# Fitting a nanobody to a helix of a UPF0235 protein

A helix surface offers a binder small nonpolar side chains interspersed with long polar ones. The chemical problem is to cover the former without crowding them or burying the latter unpaired. Here the target is a UPF0235 protein from Strongyloididae, and the binder is a nanobody. All structures, and the effects of all mutations, are computed rather than measured.

Target sequence: MRRSFLLGMKKNIKNKPLKVKEAPTENQTGPIVKNPDGTIVIKIHATPGAKKNTILEIGDEEIRTQINSPPVDGKANDELISFFRDILDVKKSEIFIDKGLKSRNKLLVVNSPKYDVQTLKVKLYASLEK

Starting nanobody: QVQLQESGGGLVQAGGSLRLSCAASGNPFALRNAGWYRQAPGKEREFVAAIVPGDHKIYADSVKGRFTISRDNAKNTVYLQMNSLKPEDTAVYYCASEPEKYWGQGTQVTVSS

Modelled complex:
């Protein structure tokens, strides 16, 4: 408890001000990033109407994905969630689309104790067909 | 029928370096997707580093800049170069193939202050 209170304040941790410098983390750029609440966001470009579900590329800003579904928003979203849920082996409650429900550019949120950003990356790269 | 064998562990003073090796047998592609994990007493096993298809390298935040993973395909071996070691790096280090499918038996790394 520091000053302000310091003066007036604080078992609650933190702190603040601080702005303590933080080591930059590569987890804040690219197609897989960590939210402040600890959940992980995967930035996906999804193309429906494919014959099979495939991660085509893990790019610098997004993961390009083909989805085996009609190009109907609800069905494509359901299939996308199912595809990534199977790859990551997470519970239905641990994965959902946050934004992009009517767009090919989707934000898929993963909230699972199994992963941090790095271990999620390992799993996605291991799922590539080469 | 993949077997993984770690080596290179030992006792080292803080600030020192060690190089771990993980040799695979049974499949020449066993380490195409390989990683290092560690477990300290009383703690859960945690990810350290991985080398994945395309030779992309992924590191835990706690080891970035200090540890380097590499692979020698001719020897079917993956390495973990550990520099600037700290007491908190003390753990049993495990090599894994095809993330979490095949595991070695581990090699102890102890960093004394």
């Amino acid at each position: 408890m520091r000053r302000s209170f310091l003066l007036g304040m604080k078992k609650n941790i933190k702190n603040k001000p601080l702005k303590v410098k933080e080591a930059p983390t590569e987890n804040q750029t690219g197609p897989i990033v960590k939210n402040p609440d600890g959940t992980i966001v995967i930035k996906i470009h999804a193309t429906p109407g494919a014959k099979k579900n495939t991660i085509l590329e893990i790019g610098d800003e997004e993961i390009r994905t083909q989805i085996n579904s009609p190009p109907v928003d609800g069905k494509a979203n359901d299939e996308l969630i199912s595809f990534f849920r199977d790859i990551l082996d997470v519970k239905k409650s641990e994965i959902f689309i946050d934004k992009g429900l009517k767009s090919r550019n989707k934000l898929l949120v993963v909230n699972s104790p199994k992963y941090d950003v790095q271990t999620l990356k390992v799993k996605l790269y291991a799922s590539l067909e080469k | 029928q993949v077997q993984l064998q770690e080596s290179g562990g030992g006792l080292v003073q803080a600030g020192g370096s060690l190089r771990l090796s993980c040799a695979a047998s049974g499949n020449p592609f066993a380490l195409r997707n390989a990683g290092w994990y560690r477990q300290a007493p009383g703690k859960e096993r945690e990810f350290v580093a991985a080398i994945v298809p395309g030779d992309h390298k992924i590191y835990a935040d706690s080891v970035k800049g200090r540890f380097t993973i590499s692979r020698d395909n001719a020897k079917n071996t993956v390495y973990l170069q550990m520099n600037s070691l700290k007491p908190e790096d003390t753990a049993v280090y495990y090599c894994a193939s095809e993330p979490e499918k095949y595991w070695g038996q581990g090699t102890q790394v102890t960093v004394s202050s």

Numbering is sequential along each chain, not by an antibody scheme. Initially, the binder's framework Phe47, CDR2 Ala50 and Ile58, and CDR3 Pro99 surround target Val122. Binder Val52 and His56 meet target Tyr125, Asn33 meets target Ala126, and Asp61 hydrogen-bonds to target Gln118. Each design is built on and compared with the running best, at first this starting sequence.

## Design 1

Ala50→Ser and Ile58→Leu, both in CDR2, are strongly disfavored by the calculation. Ala50 originally touches target Val122, and Ile58 spans target Gln118, Lys121 and Val122. The variant has no reliable placement. Added polarity or altered branching may disturb this patch; neither mutation is kept.

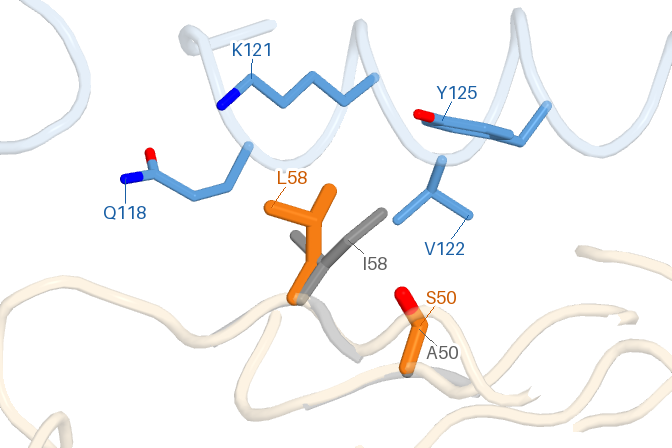
Ala50→Ser and Ile58→Leu overlaid on the earlier pose near target Val122, with old side chains gray, new ones orange and target residues blue. The close-ups each come from a single predicted structure, whose polar contacts are dashed; a bond that most other predictions lack is treated as absent in the text.

## Design 2

With Ile58→Gln and Tyr59→Glu in CDR2, the design ranks far worse and is discarded. Tyr59 only grazes target Gln118, so exchanging the well-packed Ile58 for an amide is the likelier cause, although no dependable pose emerges to check this.

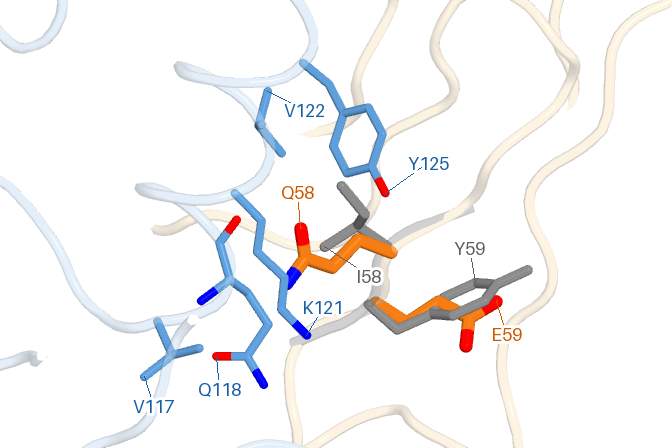
Ile58→Gln and Tyr59→Glu overlaid on the earlier pose near target Gln118, Lys121 and Val122.

## Design 3

Asn33→Val in CDR1 and Gly54→Arg in CDR2 improve predicted binding, giving a new running best. Valine retains asparagine's contact with target Ala126, plausibly offering its methyl group a better nonpolar partner. Position 54 makes no persistent contact before or after. The binder also shifts, letting its Arg32 hydrogen-bond to the Ala126 backbone.

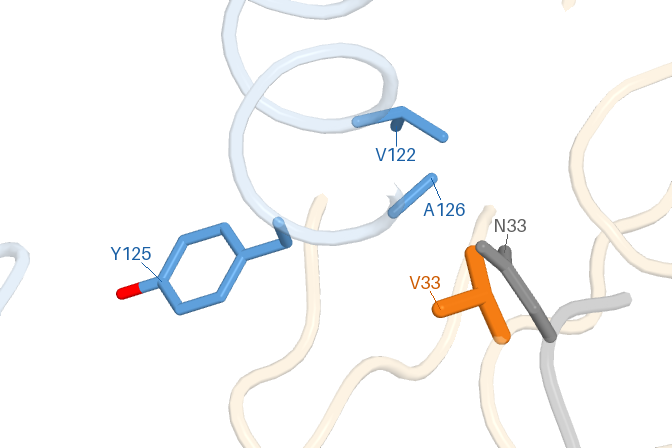
Asn33→Val beside target Val122, Tyr125 and Ala126.

## Design 4

Phe29→Trp in CDR1 and Val52→Met in CDR2 sharply reduce predicted binding and are dropped. Position 29 stays off the target. Methionine keeps valine's contact with target Tyr125 and adds Val122 as the pose moves. Its length may displace the binder; extra contact need not mean better fit.

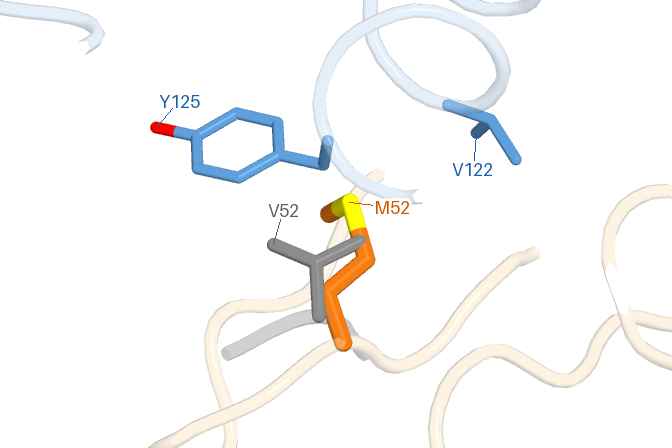
Val52→Met beside target Val122 and Tyr125.

## Design 5

Val52→Ile in CDR2 with Pro99→Thr in CDR3 ranks worse, leaving design 3 in place. Isoleucine still meets target Tyr125, but threonine merely brushes Ala126, whereas proline covers both Val122 and Ala126. In the shifted pose, binder Glu98 reaches Val122, but Phe47 and Asp61 lose target Gln118, and Lys64 loses its salt bridge to target Glu26. Poorer helix coverage may explain the decline.

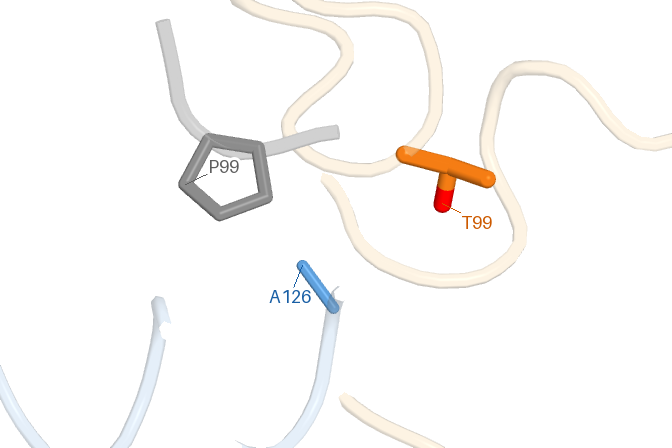
Pro99→Thr near target Ala126, with the old binder overlaid on the new pose.

## Design 6

The calculation heavily disfavors Arg32→Phe in CDR1 combined with Ala50→Gly and Tyr59→Leu in CDR2, so none is retained. No credible pose is found. Phenylalanine removes a positive charge near target Lys130 but cannot make arginine's hydrogen bond to Ala126, and glycine lacks the methyl group that meets Val122. Either loss could matter more than Tyr59's marginal contact with target Gln118.

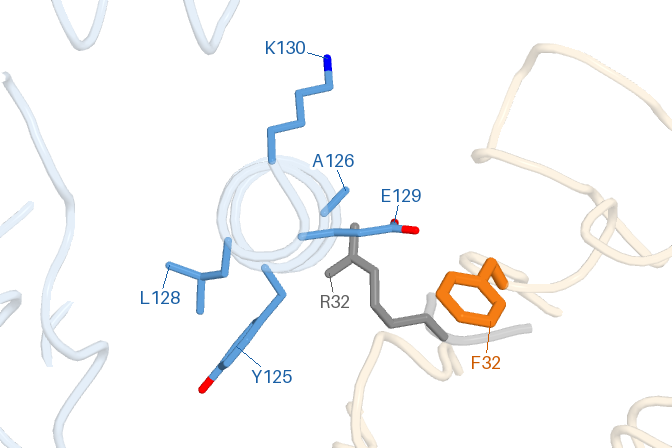
Arg32→Phe near target Ala126, Leu128 and Lys130.

## Design 7

Val33→Leu in CDR1 and Pro53→Phe in CDR2 rank far below the running best and are set aside. The positions still touch target Ala126 and Tyr125, respectively, but the binder moves: Arg32 loses Ala126 and Lys130, and Pro99 loses Ala126. The larger side chains may wedge the surfaces apart.

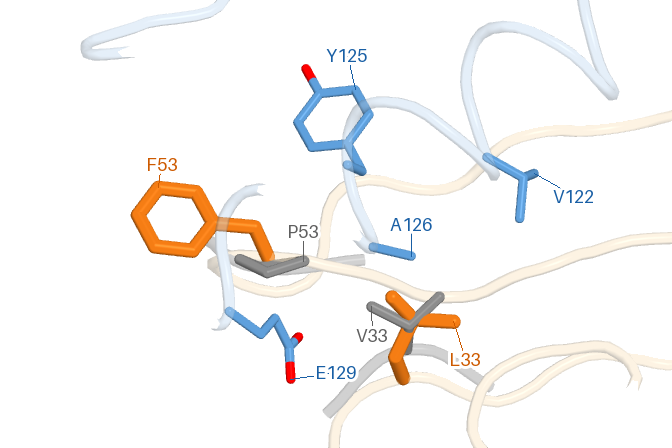
Val33→Leu and Pro53→Phe near target Tyr125 and Ala126.

## Design 8

Val52→Tyr and Ile58→Asp in CDR2 bring a large drop in predicted binding and are rejected. The variant cannot be placed with confidence. A ring may crowd target Tyr125 where valine fits, while a carboxylate is a poor substitute for isoleucine against Val122, even with target Lys121 nearby.

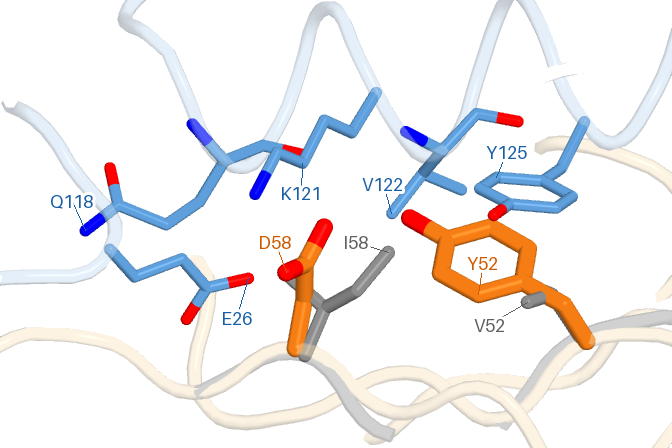
Val52→Tyr and Ile58→Asp overlaid on the earlier pose near target Lys121, Val122 and Tyr125.

## Design 9

Leu31→Phe and Val33→Asn in CDR1 are disfavored, and design 3 stands. Neither residue at 31 engages the target. Asparagine still touches target Ala126, but the pose shifts, separating binder Pro99 from Ala126 and Asp61 from target Gln118. This reversion supports a preference for valine, without isolating it.

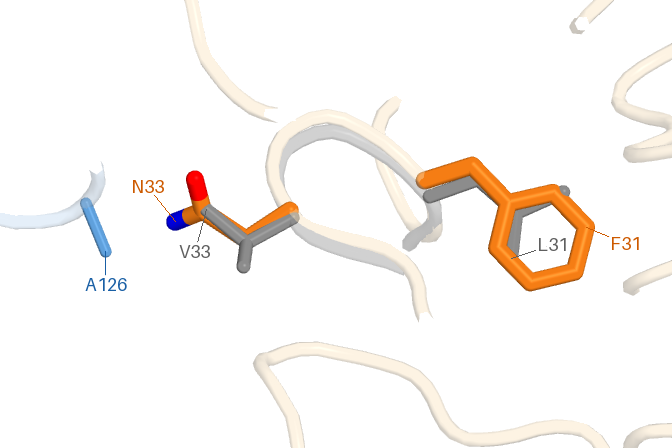
Val33→Asn and Leu31→Phe with target Ala126, the old binder overlaid on the new pose.

## Design 10

Phe29→Leu in CDR1, with Ile58→Pro and Tyr59→Arg in CDR2, reduces predicted binding and is not kept. Position 29 remains uninvolved, and Arg59 only skims target Glu26 and Gln118. Proline keeps Gln118 and Val122 but loses Lys121. After a shift, binder Val52 gains Val122 and His56 hydrogen-bonds to target Tyr125, apparently too little to offset the shorter side chain and Asp61's lost hydrogen bond.

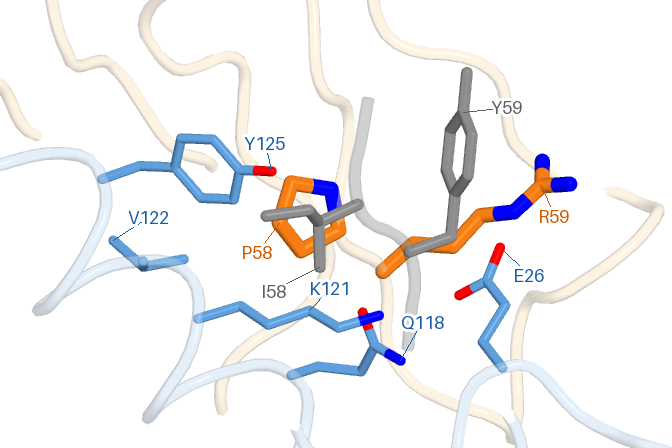
Ile58→Pro and Tyr59→Arg near target Glu26, Gln118, Lys121 and Val122.

## Design 11

Leu31→Phe in CDR1, His56→Lys in CDR2 and Pro99→Tyr in CDR3 are favored by the calculation and enter the running best. Position 31 still makes no lasting contact, and Lys56 only brushes target Asp60 and Tyr125, against which histidine packs. Tyr99 keeps target Val122 and trades Ala126 for Lys123. Its ring may suit lysine's hydrocarbon stem, but the three contributions cannot be separated.

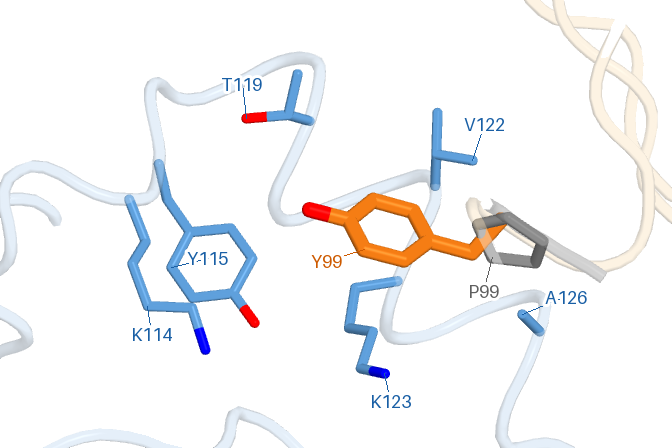
Pro99→Tyr near target Val122, Lys123 and Ala126.

## Design 12

Phe29→Ala in CDR1 with Lys57→Ile in CDR2 ranks better and becomes the running best. Neither position steadily touches the target before or after, suggesting an indirect effect, perhaps through loop shape. The pose adjusts: binder Val52 gains target Val122, and Arg54 lies against target Leu128 and hydrogen-bonds to the Lys130 backbone, while Arg32 loses its contact with Lys130.

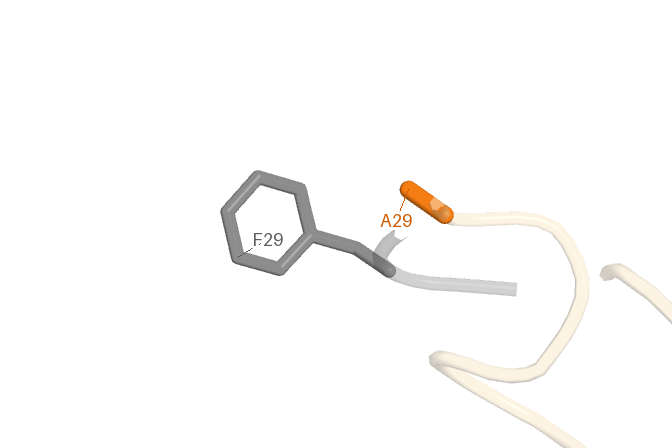
Phe29→Ala, with no target residue close enough to draw.

## Design 13

Predicted binding falls with Ala50→Ser and Arg54→Asn in CDR2 plus Tyr99→Thr in CDR3, so design 12 is retained. Serine still meets target Val122, showing that it need not abolish the pose. Asparagine loses arginine's contacts with Leu128 and Lys130. Threonine grazes Ala126, whereas Tyr99 by now covers Val122, Lys123 and Ala126. Binder Arg32 regains Lys130, but Val52 loses Val122. Shorter reach at 54 and 99 probably contributes.

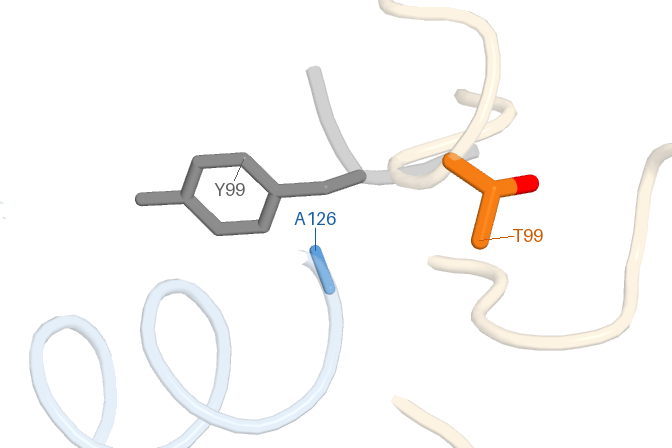
Tyr99→Thr near target Ala126, with the old binder overlaid on the new pose.

## Design 14

Phe31→Leu in CDR1 and Lys56→His in CDR2 rank far worse and are discarded. Position 31 remains off the target. Histidine packs against target Tyr125, as lysine now does, and adds a hydrogen bond. However, binder Val52 loses Val122, Pro53 loses Tyr125 and Arg54 loses Leu128. The new bond may come at the expense of neighboring packing, though an indirect role for Phe31 is possible.

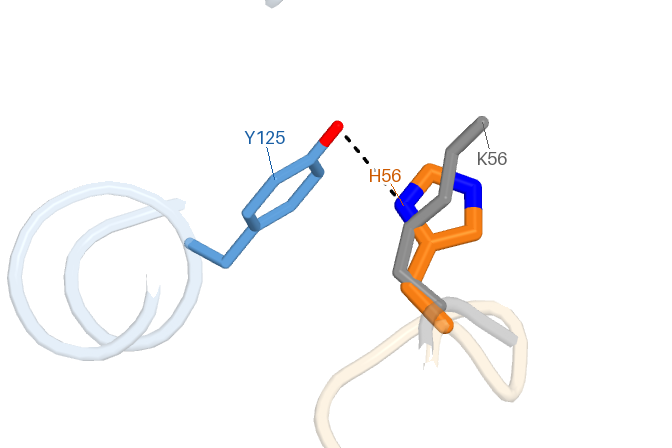
Lys56→His beside target Tyr125.

## Design 15

Arg32→Lys in CDR1 and Arg54→Trp in CDR2 greatly reduce predicted binding and are not adopted. Arg32 hydrogen-bonds to the target's Leu128 backbone in the running best; lysine preserves the charge but makes no stable contact. Tryptophan spreads over the target's Glu57, Ile58, Tyr125 and Leu128, yet forfeits the bond to Lys130. Extra packing apparently cannot replace the two arginines' backbone hydrogen bonds.

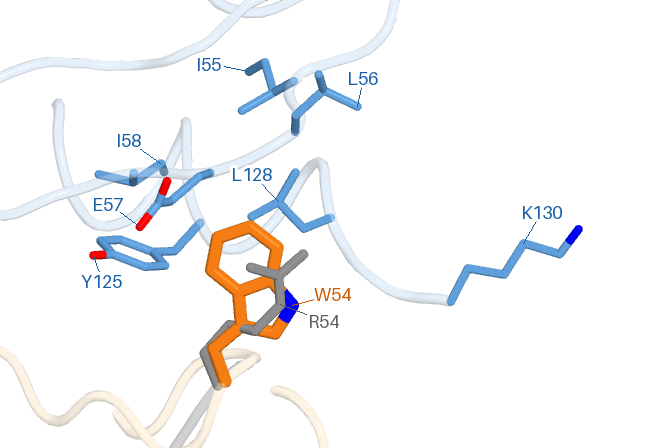
Arg54→Trp near target Glu57, Ile58, Tyr125, Leu128 and Lys130.

## The resulting nanobody and its site

Design 12 is the overall best, ranking far above the start with a confidently predicted interface. It carries Phe29→Ala, Leu31→Phe, Asn33→Val, Gly54→Arg, His56→Lys, Lys57→Ile and Pro99→Tyr.

Final nanobody: QVQLQESGGGLVQAGGSLRLSCAASGNPAAFRVAGWYRQAPGKEREFVAAIVPRDKIIYADSVKGRFTISRDNAKNTVYLQMNSLKPEDTAVYYCASEYEKYWGQGTQVTVSS

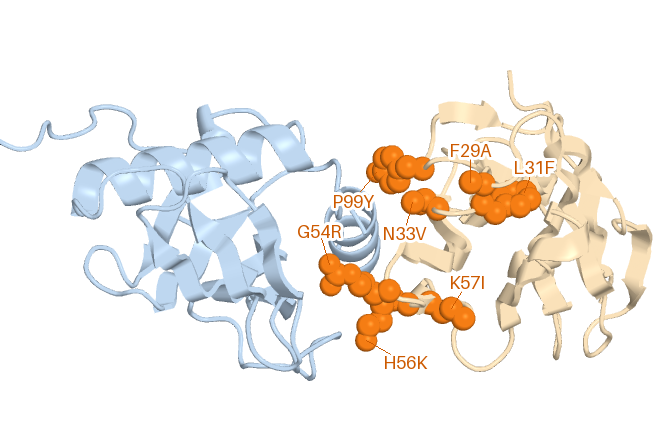
The final complex, with the target pale blue, the binder pale orange and side chains that differ from the start as orange spheres.

The predictions favor close nonpolar coverage of target Val122, Tyr125 and Ala126. On the binder, this means compact residues at Val33, Ala50, Val52 and Pro53, branched Ile58 across Val122 and its polar neighbors, and aromatic Phe47 and Tyr99 along the helix. Lys56 flanks Tyr125, while the long hydrogen-bond donors Arg32 and Arg54 reach the backbone of the target's C-terminal tail. Ala29, Phe31 and Ile57 accompany gains without direct contact.

Because every design changes several residues, these preferences remain inferences. The calculations argue against enlarging positions 33, 52 and 53, making 58 polar, placing threonine at 99, or giving up the arginines that reach the tail.